Researcher: How does an antibody grip a short helix whose leucines sit among charged and polar side chains? That is the problem at this site on the HipA N-terminal subdomain 1 domain-containing protein from Marinobacter.

The target sequence is: MKALVKMNRIVAGTLRRQGSKVTFEYDKDYLTLGQPALSKSLPLRPEPYESEGLPAYFSGLVSEGWLKRVQSREQRIDSDDDFALLVHNGGDLPGAITIELLDLS

The starting antibody Fv is: VH: EVQLVQSGAEVKKPGASVKVSCKASGYDFNTLVLHWVRQAPGQGLEWIGYINLILRETTYRRKFQGRVTMTADTSTSTVYMELSSLRSEDTAVYYCAREGGGPSMLSFEYWGQGTLVTVSS VL: DVQVTQSPSSLSASVGDRVTITCRSSQSVKKYYGIKGLSWYLHKPGKAPQLLIYEVSSRASGVPDRFSGSGSGTDFTLTISSLQPEDFATYYCQQFDNFRFTFGQGTKVEIK

Structure prediction before any mutation:
């Protein structure tokens, strides 16, 4: 799966999952224009961030409680699949961040 | 809060060099992208170029290529713009500036107070 | 290199007048991530330039609604619907293109 991460309508980077590995990479133009980092835990840099599962910043954006259960049931997504829940609900996040699913592969 | 504080006015002779400083505060210095813009007397604003500390790159307007050098000192959180082979036409107020965030990212939202450089014989 | 030309170079107007300033570019304003790189600045003597309009028509924080921007392609307009005494300044348009910035030559607005 591949998704665009936007801050204030601006593409900040790309979030990808292949198997259990998740990567986040800042967009080169975002770095060229010196835009704010998404989080203190994701400083601006050109190199990708790699992790098993979602980085903490993105993990904190996933719905919790009854809303997570509703999303999981209605979208037929495993309630433990935070990546899938995030990218399928990325248009409804609080604040200035949105996540747009680009590619299911 | 982001603040850009520039060095004081300078008087130089033709053929000399000038080095103007811009101290950035309220910002992670190693992620700074800082632009320089000037205004000569009776003239409009003119973009000079930028230094990007994230990508470790500089970009200069073609007119200034070969005469301008931008550098940074991390220990003092200061960017320098040096202009060499000064001419009377280089007499101007020099500004450092930073782009806005989000929708204003293609515009200069934050400005230093300006530094007058006078080139006279 | 992109060339940006403003018209007029200067004008005189009375308080309450509608003022229109035009900006013409040698190249169409392109979108970067859906954002058009055309901006307007206000500059008063002894002060730093101030961002007035970004993305063609969006007002920067604290900018009065009498200021509006419009246009497309190569032709853009800043309009001041009712000129106030504090609007005495020089106005600049700016085009962003491929990580380079080009200012127009400026339009001086004098209040009479």
């Amino acid at each position: 799966m591949k998704a665009l991460v936007k801050m204030n309508r601006i593409v900040a980077g790309t979030l990808r999952r292949q198997g259990s590995k998740v990567t986040f990479e800042y967009d080169k133009d975002y770095l060229t224009l010196g835009q704010p980092a998404l989080s203190k835990s994701l400083p601006l840099r050109p190199e990708p961030y790699e992790s098993e599962g979602l980085p903490a910043y993105f993990s904190g954006l996933v719905s919790e409680g009854w809303l997570k259960r509703v999303q999981s049931r209605e979208q037929r997504i495993d309630s433990d699949d935070d990546f899938a829940l995030l990218v399928h609900n990325g248009g409804d996040l609080p604040g200035a961040i949105t996540i747009e699913l680009l590619d299911l592969s | 809060e982001v603040q850009l504080v520039q060095s004081g006015a300078e008087v130089k002779k033709p053929g000399a060099s000038v080095k103007v400083s811009c101290k950035a505060s309220g910002y992670d210095f190693n992620t700074l992208v800082l632009h320089w813009v000037r205004q000569a007397p009776g003239q409009g604003l003119e973009w000079i170029g930028y230094i990007n500390l994230i990508l470790r790159e500089t970009t200069y307007r073609r007119k200034f290529q070969g005469r301008v050098t931008m550098t940074a000192d991390t220990s003092t959180s200061t960017v320098y713009m040096e202009l060499s082979s000064l001419r009377s036409e280089d007499t101007a107020v020099y500004y450092c500036a930073r782009e806005g965030g989000g929708p204003s990212m293609l515009s200069f939202e934050y400005w230093g107070q300006g530094t007058l450089v006078t080139v006279s014989s | 290199d992109v060339q940006v030309t403003q018209s007029p170079s200067s004008l005189s107007a009375s308080v309450g007048d509608r003022v229109t300033i035009t900006c013409r570019s040698s190249q169409s304003v392109k979108k970067y991530y859906g954002i058009k790189g055309l901006s307007w600045y206000l500059h008063k003597p002894g002060k730093a330039p101030q961002l007035l309009i970004y993305e063609v028509s969006s007002r920067a924080s604290g900018v009065p609604d009498r200021f509006s921007g419009s246009g497309s392609g190569t032709d853009f307009t800043l309009t001041i619907s009712s000129l106030q005494p504090e609007d005495f300044a020089t106005y600049y348009c700016q085009q962003f293109d491929n990580f380079r910035f080009t200012f127009g030559q400026g339009t001086k607005v004098e209040i009479k």

Modeller: The helix runs from Lys28 to Leu33, with Ile10 and Val11 on a nearby strand and loops around it, so a binder meets both hydrocarbon and charge. Every structure and effect on binding here is computed, not measured. Binder residues carry VH or VL, the rest belong to the target, and numbering is sequential along each chain.

Researcher: What's the likely effect of tyrosine in place of VH Leu55?

Modeller: Likely a loss in binding. This CDR-H2 leucine rests against Leu31, Thr32 and Pro46. The mutant has no reliably predicted pose, so I can only infer that a large ring suits the spot poorly. Leucine stays.

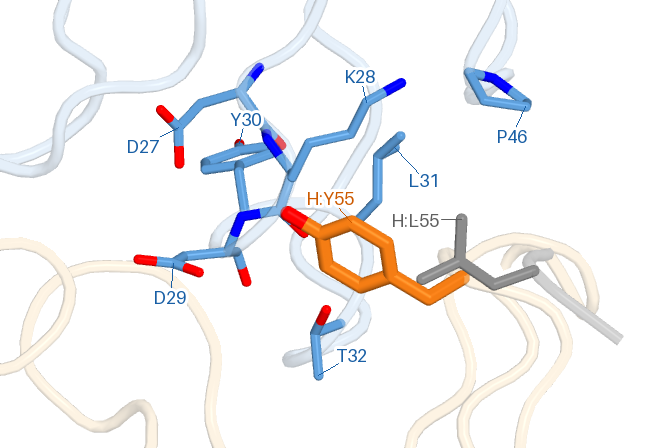
Tyrosine in place of VH Leu55, overlaid on the earlier pose near Leu31, Thr32 and Pro46, with the old side chain gray, the new one orange and target residues blue. Throughout, dashed lines are the polar contacts of just the one model drawn; some don't hold up in repeat predictions, and the text doesn't count them.

Researcher: If we put serine in place of VH Asn52, do we lose affinity?

Modeller: No, predicted affinity is kept. The CDR-H2 asparagine hydrogen-bonds to the backbone of Leu31 and Thr32, while serine makes no lasting contact. Neighbours may compensate: VH Tyr50 meets Thr32, VH Glu57 forms a salt bridge with Lys28, and VH Ile54 takes over Pro46 from VH Leu55. With no clear gain, the working design keeps asparagine.

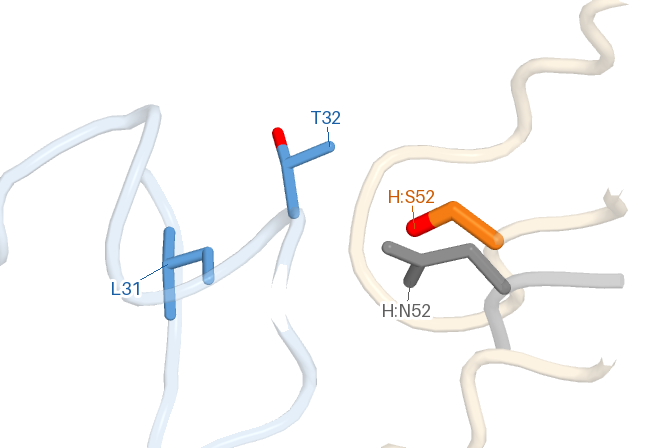
Serine in place of VH Asn52, beside Leu31 and Thr32.

Researcher: Is threonine in place of VH Leu55 deleterious to binding?

Modeller: Yes, it is predicted to be, and leucine remains. This mutant cannot be placed with confidence either. Threonine is shorter and more polar, so together with tyrosine it suggests that Leu31, Thr32 and Pro46 prefer a nonpolar partner of leucine's size.

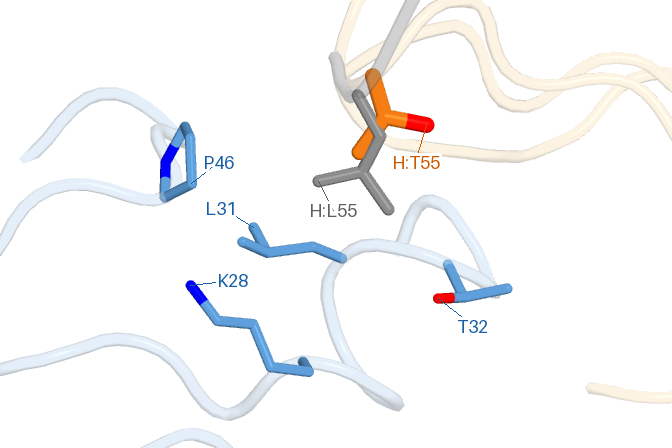
Threonine in place of VH Leu55, overlaid on the earlier pose near Lys28, Leu31, Thr32 and Pro46.

Researcher: Relative to the working design, would methionine in place of VL Phe99 raise or lower binding?

Modeller: The prediction is that it lowers it. The CDR-L3 ring lies across Asp29, Thr32 and Leu33, whereas the mutant's pose is uncertain. A flexible chain may cover this helix face less well than a flat ring. Phenylalanine stays.

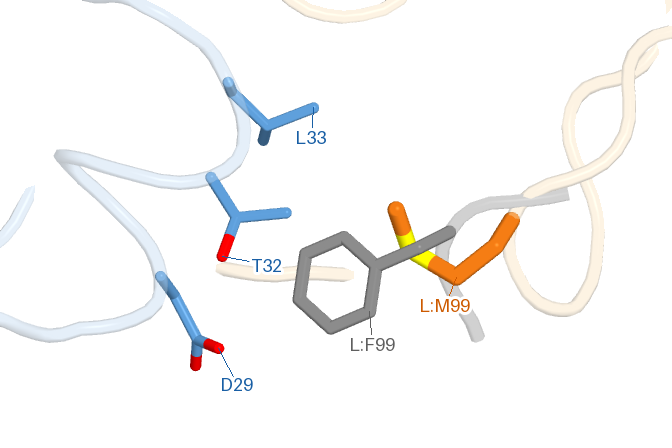
Methionine in place of VL Phe99, with Asp29, Thr32 and Leu33.

Researcher: Predict the consequence of methionine in place of VL Tyr33 for target engagement.

Modeller: Stronger engagement is expected. The CDR-L1 tyrosine contacts Val11 and Asp29 and hydrogen-bonds to Asp27 and Asp29. Methionine gives up those bonds and settles against Ile10, Asp29 and Tyr30, while VL Phe96 eases away from Leu33. Nonpolar contact with Ile10 may be worth more than hydrogen bonds that water can also supply. Methionine enters the working design.

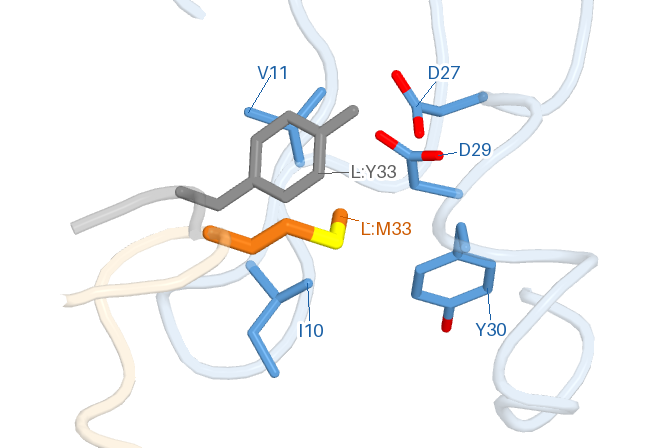
Methionine in place of VL Tyr33, among Ile10, Val11, Asp27, Asp29 and Tyr30.

Researcher: How would binding shift if the binder took on threonine in place of VH Ile54?

Modeller: Modelled binding would probably not shift. Either side chain at this CDR-H2 position reaches Leu31 and Leu44. Both branch at the beta carbon, which may let threonine preserve the fit. Isoleucine is retained.

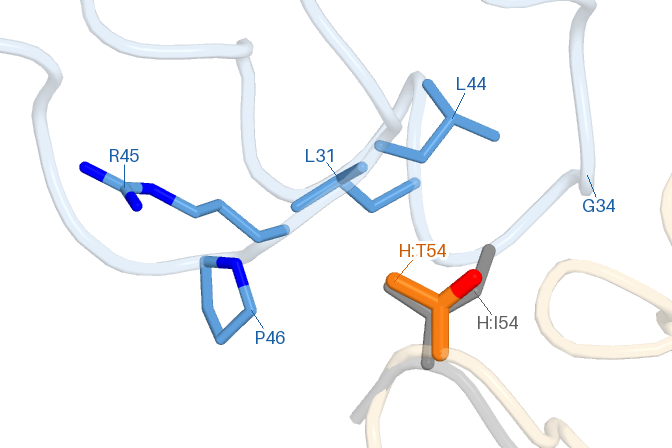
Threonine in place of VH Ile54, near Leu31, Leu44 and Pro46.

Researcher: What's the likely effect of histidine in place of VL Phe96?

Modeller: No real change in predicted binding. In the working design this CDR-L3 phenylalanine only grazes Leu33, and histidine finds no consistent partner, so there seems little to lose. The substitution is not carried forward.

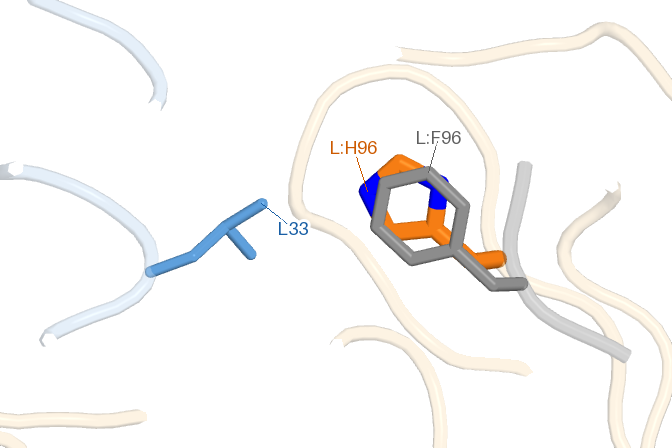
Histidine in place of VL Phe96, near Leu33.

Researcher: If we put tyrosine in place of VH Met105, do we lose affinity?

Modeller: Yes, computed affinity falls. This CDR-H3 methionine fits among Ile10, Leu33 and Gln35. No dependable pose emerges for the mutant, but a rigid ring plausibly cannot follow a space that a bendable chain fills. Methionine stays.

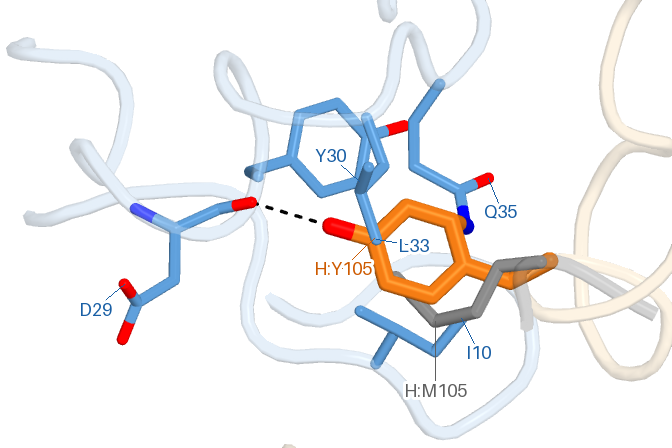
Tyrosine in place of VH Met105, near Ile10, Leu33 and Gln35.

Researcher: Is phenylalanine in place of VL Tyr32 deleterious to binding?

Modeller: No, it is predicted to be advantageous. In the working design this CDR-L1 tyrosine lies against Asp29 and Leu33 and hydrogen-bonds to Asp29. Phenylalanine keeps the ring contacts without that bond, while VH Leu106 loses touch with Leu33 and VL Met33 with Tyr30. These losses do not explain the gain, though perhaps the hydroxyl costs more to strip of water than its bond repays. Phenylalanine joins the working design.

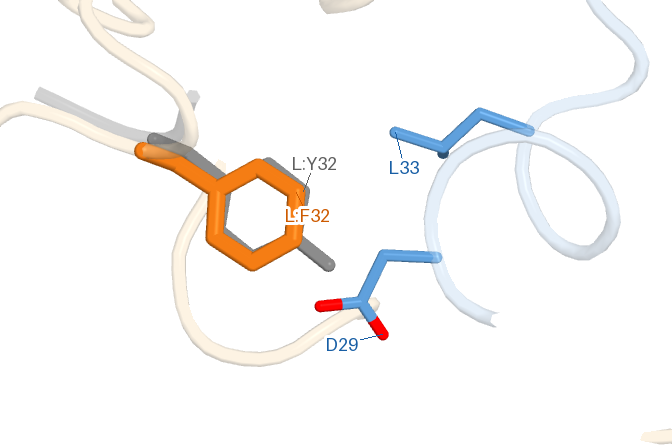
Phenylalanine in place of VL Tyr32, beside Asp29 and Leu33.

Researcher: Would glycine in place of VL Glu55 be expected to raise or lower binding?

Modeller: Neither; it is expected to leave binding about unchanged. The CDR-L2 glutamate forms a salt bridge with Arg9, and glycine has no stable hold on the target. Meanwhile VH Leu106 regains Leu33 and VL Met33 regains Tyr30. The bridge may be worth little, or those contacts may offset its loss. Glutamate remains.

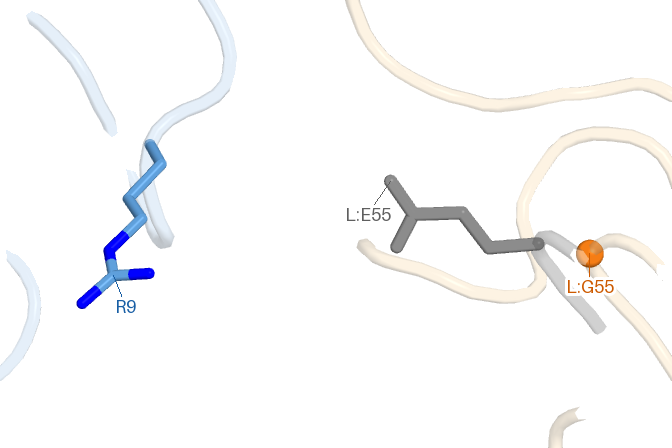
Glycine in place of VL Glu55, near Arg9.

Researcher: Predict the consequence of tryptophan in place of VH Glu99.

Modeller: Probably no change in modelled engagement. Both residues contact Leu33 from CDR-H3. With tryptophan, VH Tyr27 gains a hydrogen bond to the Gly34 backbone, but VH Val33 leaves Gly34 and VL Phe32 leaves Leu33. The bulky ring appears to trade some contacts for others, and it is not adopted.

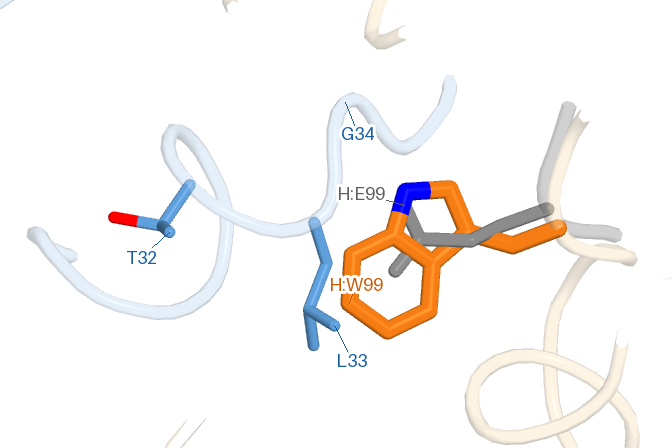
Tryptophan in place of VH Glu99, with Thr32, Leu33 and Gly34.

Researcher: How would binding shift with glutamine in place of VH Asn52?

Modeller: It is predicted to weaken. Glutamine keeps the backbone hydrogen bond to Leu31 but drops that to Thr32, although VH Tyr50 now touches Thr32. Since serine is tolerated without either bond, the missing bond alone is a poor explanation, and the longer chain may fit awkwardly. Asparagine stays.

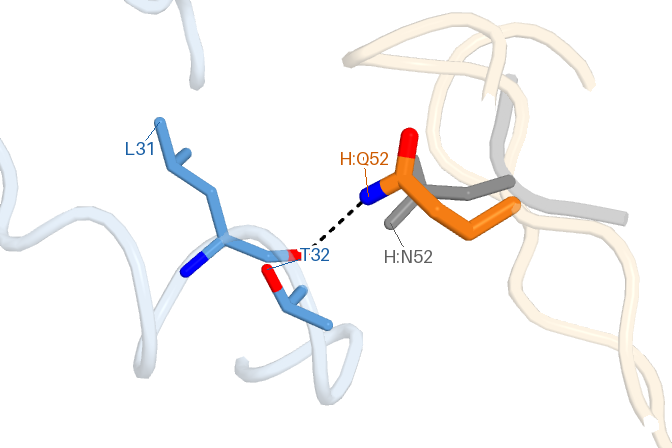
Glutamine in place of VH Asn52, beside Leu31 and Thr32.

Researcher: What's the likely effect of glutamate in place of VL Ile35?

Modeller: Likely no real change in computed binding. The CDR-L1 isoleucine leans on Ile10, whereas glutamate only brushes Arg9 and Ile10. The salt bridge from VL Glu55 to Arg9 also goes, but VH Leu106 meets Leu33 and VL Met33 meets Tyr30, which may even things out. Isoleucine is kept.

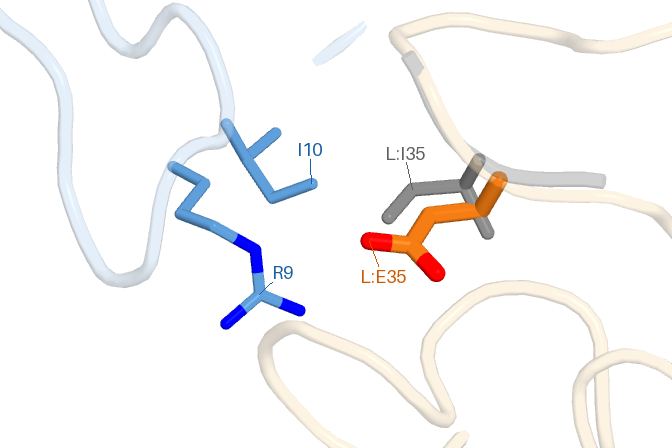
Glutamate in place of VL Ile35, near Arg9 and Ile10.

Researcher: If we put leucine in place of VH Glu99, do we lose affinity?

Modeller: No, we are predicted to gain it. Leucine contacts Leu33 as glutamate does, and VH Leu106 returns to Leu33 as well. An uncharged neighbour presumably suits that hydrophobic residue better, and tryptophan's neutral result suggests that size or shape also matters. Leucine goes into the working design.

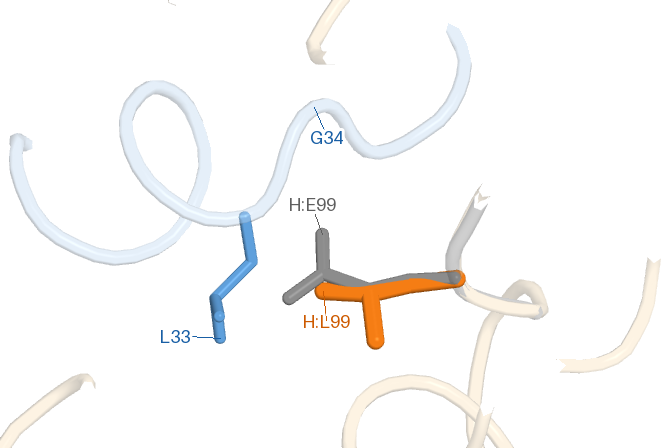
Leucine in place of VH Glu99, beside Leu33 and Gly34.

Researcher: Is asparagine in place of VH Gly101 deleterious to binding?

Modeller: No, it is modelled as neutral. The CDR-H3 glycine makes only glancing contact with Gln35, and asparagine reaches Pro36. There seems to be room for a side chain but no clear reward for this one, so glycine stays.

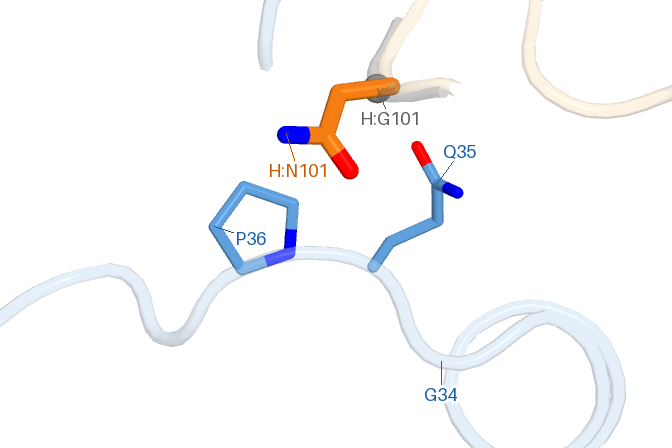
Asparagine in place of VH Gly101, along Gly34, Gln35 and Pro36.

Researcher: Relative to the working design, would threonine in place of VL Lys30 raise or lower binding?

Modeller: Neither, according to the prediction. This CDR-L1 position has no persistent contact with the target as lysine or as threonine, which probably explains the indifference. Lysine remains.

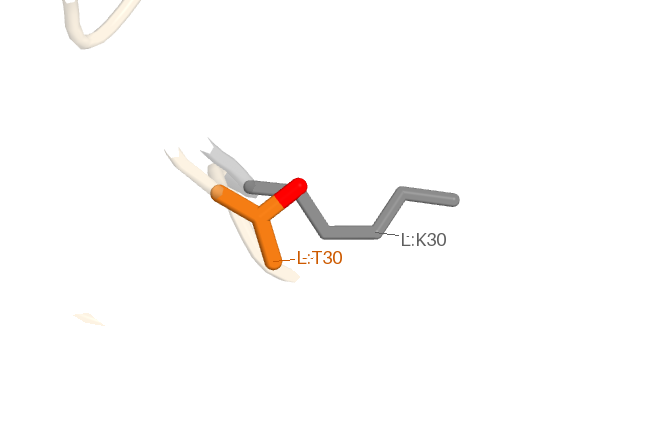
Threonine in place of VL Lys30, with no target residue close enough to be drawn.

Researcher: Which design comes out best overall?

Modeller: The one with methionine in place of VL Tyr33, phenylalanine in place of VL Tyr32 and leucine in place of VH Glu99. It is predicted to bind far better than the start, and its interface is modelled with moderate confidence.

Its sequence is: VH: EVQLVQSGAEVKKPGASVKVSCKASGYDFNTLVLHWVRQAPGQGLEWIGYINLILRETTYRRKFQGRVTMTADTSTSTVYMELSSLRSEDTAVYYCARLGGGPSMLSFEYWGQGTLVTVSS VL: DVQVTQSPSSLSASVGDRVTITCRSSQSVKKFMGIKGLSWYLHKPGKAPQLLIYEVSSRASGVPDRFSGSGSGTDFTLTISSLQPEDFATYYCQQFDNFRFTFGQGTKVEIK

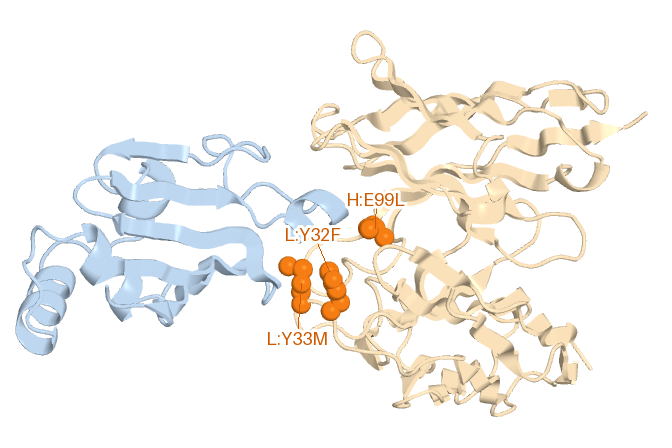
The whole final complex, with the target pale blue, the binder pale orange and the side chains that differ from the start as orange spheres.

Researcher: What does this target want from a binder?

Modeller: The predictions favor nonpolar cover for Leu33 and Ile10. VH Leu99, VH Met105, VH Leu106, VL Phe32 and VL Phe99 gather around Leu33, while VL Met33, which ends up against Ile10 and Val11, joins VL Ile35 at the strand. They favor a medium aliphatic chain at VH 99, a flexible one at VL 33 and a plain aromatic ring at VL 32, even at the cost of hydrogen bonds to the target's aspartates. Beside Leu31 and Thr32, they prefer leucine at VH 55 and a short polar residue at VH 52. The backbones of VH Gly100 and VH Gly102 hydrogen-bond to Gln35, though no mutant tests their worth.

The predictions argue against tyrosine or threonine at VH 55, glutamine at VH 52, tyrosine at VH 105 and methionine at VL 99. They are forgiving about the Arg9 salt bridge and positions that scarcely reach the target, and most sensitive to the size, shape and polarity of side chains against the helix.